Researcher: The target is a DUF2508 domain-containing protein from Eubacteriales.

Target sequence: MDKRVILDLLMQSAERNRTEYSEDDLELLSAIKDAITEMEVARSLFNSVSDPQLIELAIHAEDVAKTRYNYLITMAKKRELKRIN

Starting minibinder sequence: LSPKELESIENKEKAKKEKKNFEENFDKIEAFDLSPKIRAKVQDARKRIKDILDKAINAKSLSNEELRSTLRQIALPLMEFLAFFAMIDDND

Co-folded model of the target and the binder:
Amino acid sequence: MDKRVILDLLMQSAERNRTEYSEDDLELLSAIKDAITEMEVARSLFNSVSDPQLIELAIHAEDVAKTRYNYLITMAKKRELKRIN
Amino acid sequence: LSPKELESIENKEKAKKEKKNFEENFDKIEAFDLSPKIRAKVQDARKRIKDILDKAINAKSLSNEELRSTLRQIALPLMEFLAFFAMIDDND
Repeated sequence: MDKRVILDLLMQSAERNRTEYSEDDLELLSAIKDAITEMEVARSLFNSVSDPQLIELAIHAEDVAKTRYNYLITMAKKRELKRIN
Repeated sequence: LSPKELESIENKEKAKKEKKNFEENFDKIEAFDLSPKIRAKVQDARKRIKDILDKAINAKSLSNEELRSTLRQIALPLMEFLAFFAMIDDND
């Protein structure tokens, strides 16, 4: 499975409807996208290093990004960017 | 004929095109040899997005604001699925 191909397809789908959002909504969605990218970068670092201190750094970086993502998703739900209905 | 009726027809065509685009992308994703856990997540996202778009397509009419609301509702399921995929390992 080529994860990069799938991520690229999903990113194209996410970008198609940018003009339907207010500037505030775009900022929030951009922040969510950035948090997702930070999680991916942290995971890539974890998989590419063997130094225990760098491994620990990658784990903490991923946890920070996950926490920011969860907060931003909560904010998006409050602003009616709903998953269903 | 009426302006509102033309608006609805155009907006339903836009929703149908968006549904086709998503179906094509999900078809490509499902052509990969996916583990059962990953396949279930893909199918869940596919169903959620399809249901949102079908509700709009099957409505009696679809105003510009209703189309905007429909397209906004897709954003979160799509972002959640993107986050899931960003976090999986290629070779478990």

Modeller: None of these binders has been made or assayed; all structures and binding outcomes are predictions.

Researcher: What does the replacement Q73E do in the binder's third helix?

Modeller: Q73 only grazes target I84. The mutant scores level with the starting design, which remains the baseline. The glutamate just brushes target E80, probably too lightly for its charge to matter.

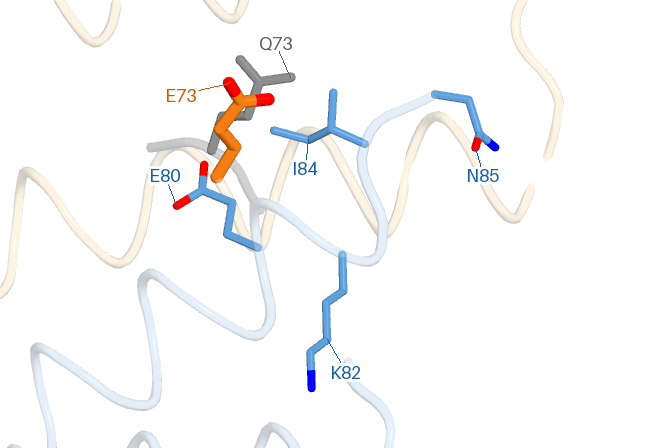
Q73E beside target E80 and I84, with the old side chain gray, the new one orange and target residues blue. In every panel, a dashed line is a polar contact in that particular model; a bond that most other predictions lack is treated as absent in the text.

Researcher: What about L76G, in the same helix?

Modeller: L76 rests against target A76 and K77. Predicted binding is weaker with glycine, and no reliable bound arrangement emerges. Losing the side chain probably costs hydrophobic packing, and glycine may also loosen the helix.

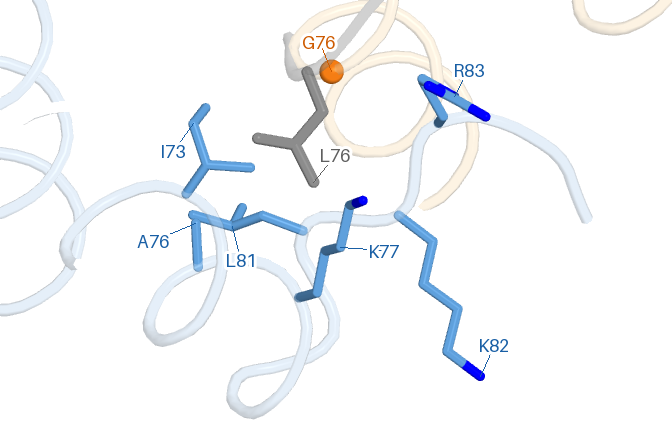
L76G overlaid on the baseline's pose, near target I73, A76 and K77.

Researcher: And L76I?

Modeller: This replaces the same leucine against target A76 and K77. Predicted affinity is higher, so the mutant becomes the baseline. Isoleucine keeps those neighbours and reaches target E80. Binder R72 also gains a salt bridge to target E80, while the binder's own E80 meets target I73. The branch nearer the backbone may fit this surface better while staying hydrophobic.

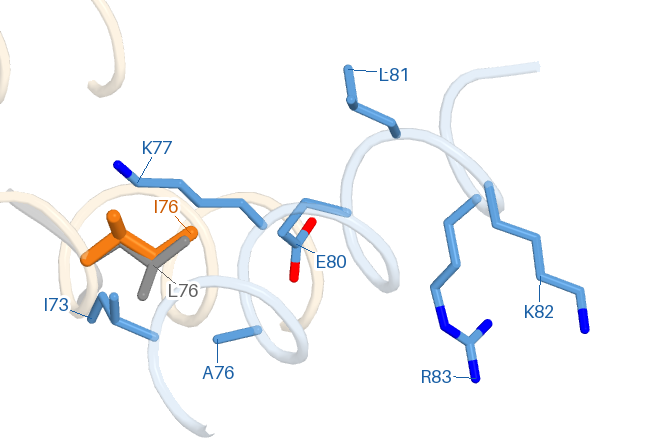
L76I with target A76, K77 and E80.

Researcher: How does S69A fare, earlier in helix 3?

Modeller: S69 has only a glancing contact with target E80. Predicted binding is about the same, and serine stays. Alanine is just as peripheral, which may be why. Contacts appear elsewhere, including a hydrogen bond from binder N25 to target S13, without a clear benefit.

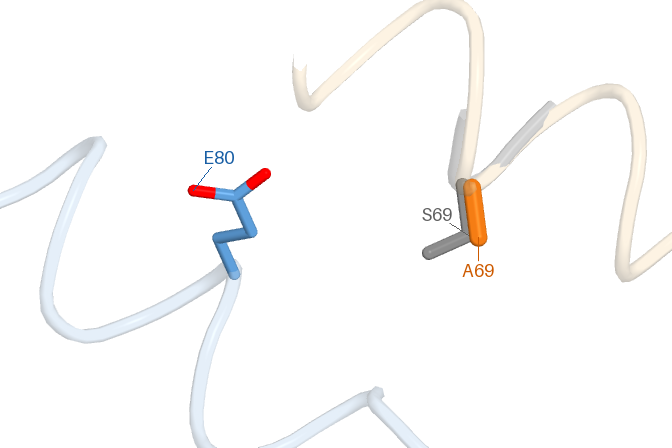
S69A near target E80.

Researcher: What happens with M87Y, at the end of that helix?

Modeller: M87 lies against target M39 and E62, with a backbone hydrogen bond to target R43. This mutant scores below the baseline. Its placement on the target is uncertain, so I can only infer that a bulky, rigid ring fits poorly where flexible methionine can adapt.

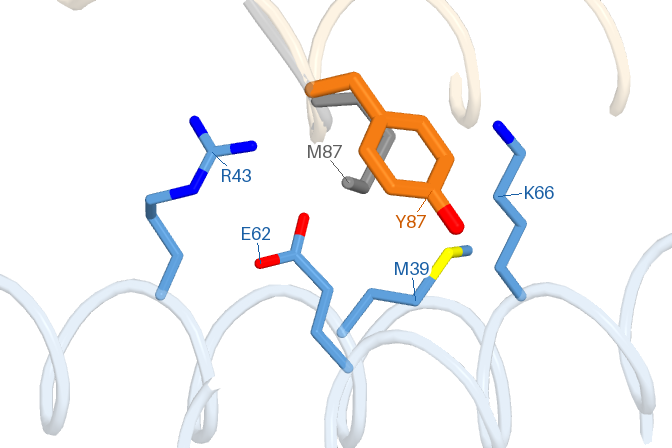
M87Y among target M39, R43, E62 and K66.

Researcher: And I76K/F85Y, both in helix 3?

Modeller: I76 touches target A76, K77 and E80. F85 sits among target M1, K3, I6 and L7, with a backbone hydrogen bond to that lysine. The pair gives lower predicted affinity and no trustworthy pose. The new lysine might be repelled by target K77, and the tyrosine hydroxyl might be costly to bury, but their effects cannot be separated.

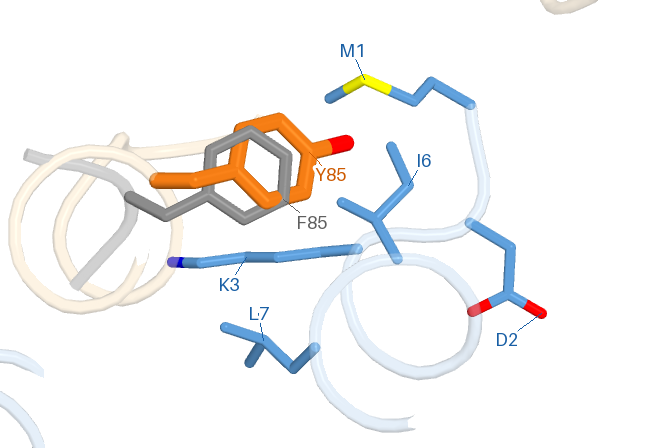
F85Y overlaid on the baseline's pose, near target M1, K3, I6 and L7.

Researcher: What does R72F do?

Modeller: R72, in helix 3, touches target Y21 and forms salt bridges with target D25 and E80, but also lies close to the positive target R83. The mutant scores far above the baseline and takes its place. The ring settles against target L29, A76, D25 and R79. Covering nonpolar surface and removing the repulsion plausibly outweigh the lost salt bridges. Contacts shift elsewhere too, with binder L78 leaving target L10 and gaining S13.

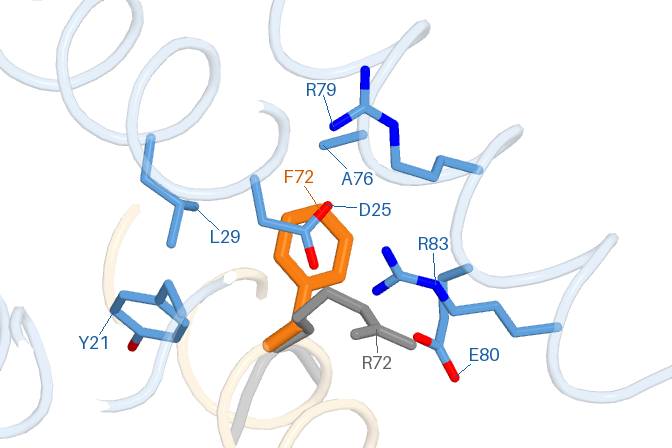
R72F surrounded by target D25, L29, A76, R79, E80 and R83.

Researcher: How about N25L/F81L?

Modeller: N25, in helix 1, hydrogen-bonds to target S13, and F81, in helix 3, contacts target L10. Predicted binding is stronger, and both replacements join the baseline. Binder L25 now leans on target L9, while binder L81 still meets target L10. Binder L82 also gains target L7. Leucines may suit this leucine-rich stretch of target helix, though neither replacement can be credited alone.

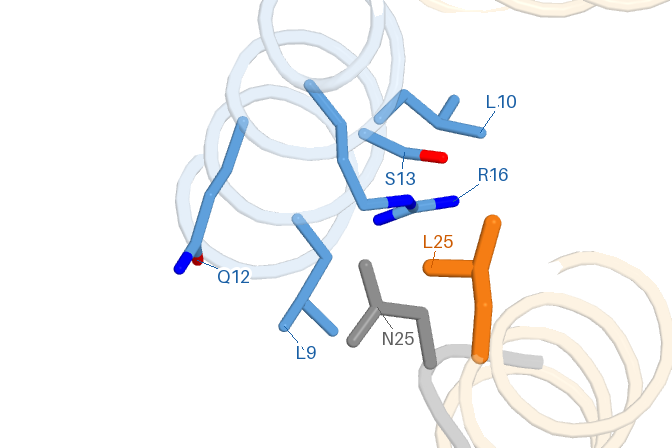
N25L alongside target L9, L10 and S13.

Researcher: What about L82F, in helix 3?

Modeller: L82 nestles among target L7, L10, M11 and I36. Predicted affinity hardly moves, so leucine is kept. Phenylalanine reaches the same residues, while binder M79 loses contact with target L29, K33 and I36. The pocket seems to accept a larger hydrophobic group without rewarding it.

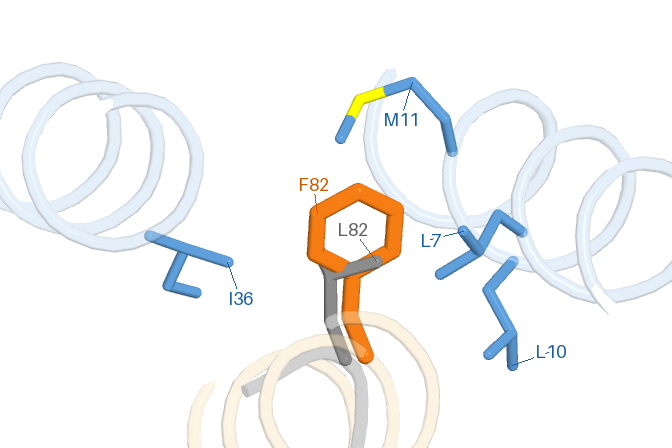
L82F among target L7, L10, M11 and I36.

Researcher: And N21L/D33A?

Modeller: N21, in helix 1, lies against target R16, and D33, in a loop, skims target M1. The mutant scores about even with the baseline and is not carried forward. Each new residue keeps its predecessor's contact, suggesting that neither finds useful hydrophobic surface.

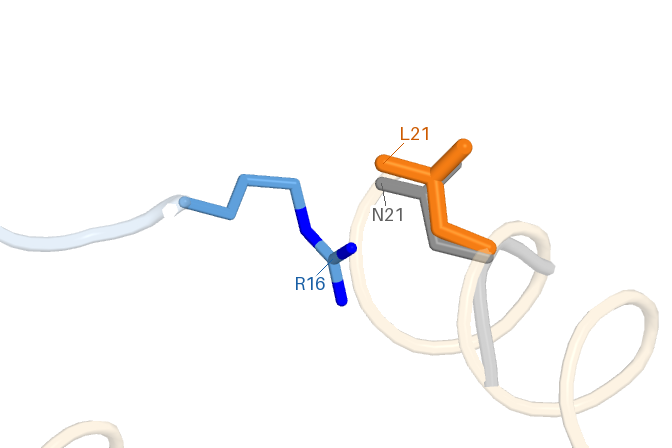
N21L beside target R16.

Researcher: What does a ring do there, with N21Y?

Modeller: Again the asparagine starts against target R16. Predicted binding is essentially unchanged, and N21 stays. Tyrosine adds contact with target S13, while binder L82 loses target L7. With asparagine, leucine and tyrosine all tolerated, this position appears undemanding.

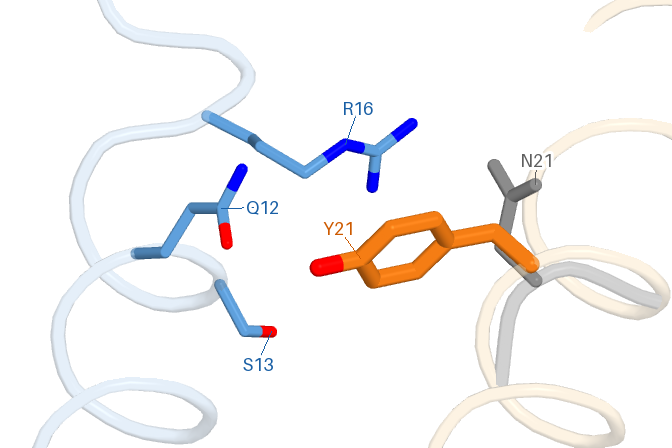
N21Y with target Q12, S13 and R16.

Researcher: How does E80V in the binder's third helix compare?

Modeller: That glutamate touches target I73 and forms a salt bridge with target K77. Predicted affinity is similar, leaving the baseline as it is. Valine keeps the I73 contact without the charge pair, so the bridge probably contributes little overall, as is common near solvent.

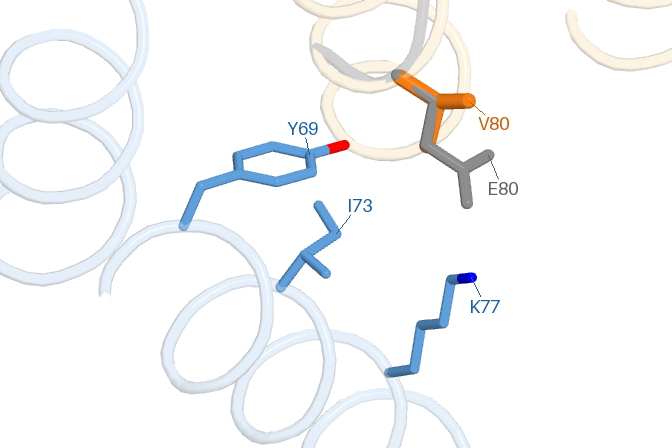
Binder E80V near target Y69, I73 and K77.

Researcher: And I38V, in helix 2?

Modeller: I38 scarcely reaches target M1. The mutant scores alongside the baseline and is set aside. The shorter valine has no consistent target contact, while binder L34 picks up target M1. Position 38 probably lies too far out to matter much.

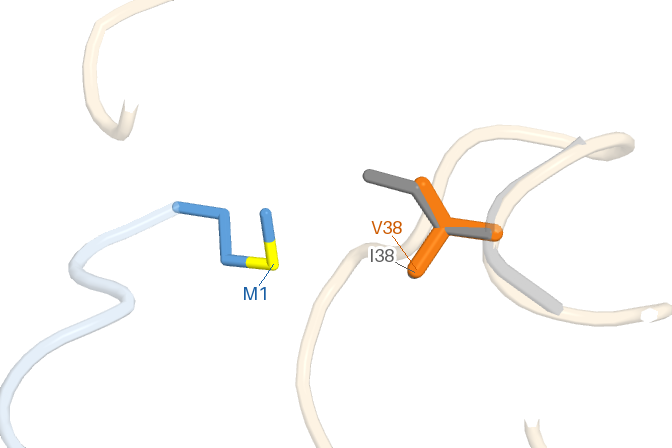
I38V near target M1.

Researcher: What happens with A75M, in helix 3?

Modeller: A75 sits against target L29. There is little change in predicted binding, so alanine remains. Methionine extends to target A14 and Y21 as well, but binder F72 loses target R79 and binder M79 loses target L29. The gains and losses may cancel.

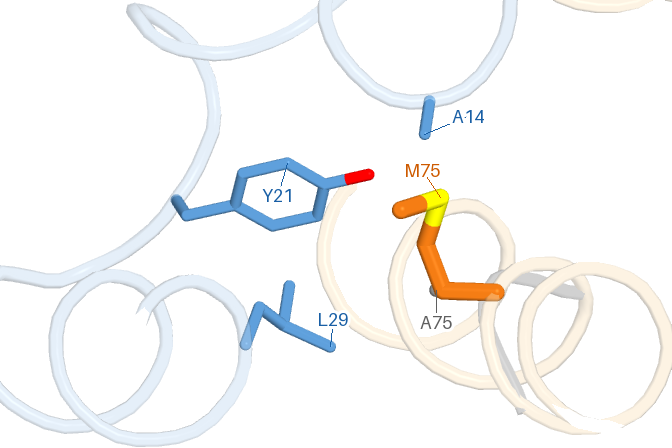
A75M with target A14, Y21 and L29.

Researcher: Returning to position 73, what about Q73H?

Modeller: In this baseline, Q73 rests on target E80 and I84. Predicted affinity stays about level, and glutamine is retained. Histidine hydrogen-bonds to target E80 but leaves I84, perhaps an even exchange.

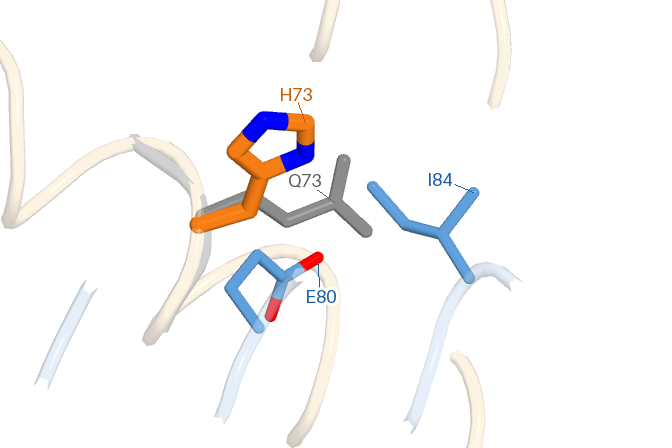
Q73H beside target E80 and I84.

Researcher: And M79H/I88L?

Modeller: M79, in helix 3, lies across target L29, I32, K33 and I36. I88, in the following loop, has a backbone hydrogen bond to target K3. The pair scores much like the baseline and is not adopted. Histidine keeps methionine's neighbours except L29, and leucine preserves the backbone bond. Retaining most of the contacts may explain the tolerance.

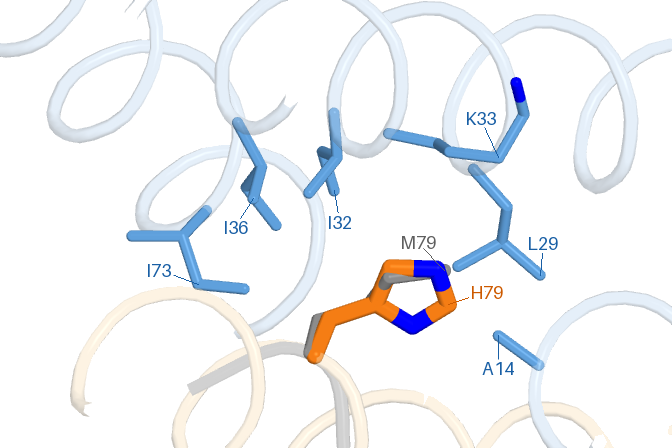
M79H among target L29, I32, K33 and I36.

Researcher: Which design ranks highest overall?

Modeller: The one carrying N25L/R72F/L76I/F81L. It scores far above the starting design, and its interface is predicted with confidence.

Its sequence is: LSPKELESIENKEKAKKEKKNFEELFDKIEAFDLSPKIRAKVQDARKRIKDILDKAINAKSLSNEELRSTLFQIAIPLMELLAFFAMIDDND

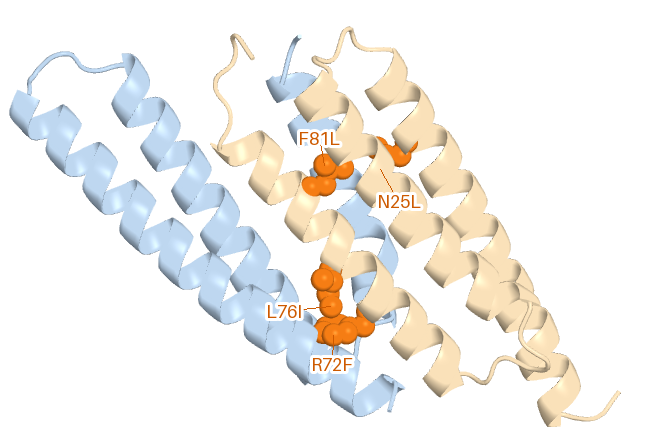
The whole complex, with the target pale blue, the binder pale orange and the N25L/R72F/L76I/F81L side chains as orange spheres.

Researcher: What does this target want from a binder?

Modeller: The predictions favor a largely hydrophobic face on helix 3. The clearest preferences are phenylalanine at binder position 72, against target L29 and A76, and isoleucine at 76, against target A76, K77 and E80. Leucines at binder 25 and 81 are favored as a pair, facing target L9 and L10. Binder 82 accepts leucine or phenylalanine among target L7, L10, M11 and I36. Binder F85 covers target M1, I6 and L7, flexible M87 reaches target M39, and backbone hydrogen bonds engage target K3 and R43.

The predictions argue against arginine at binder 72, glycine at 76, tyrosine at 87 and the I76K/F85Y combination. They are largely indifferent to the replacements at binder 21, 33, 38, 69, 73, 75, 79, 80 and 88. Well-fitted nonpolar side chains appear to count for more here than extra bulk or salt bridges.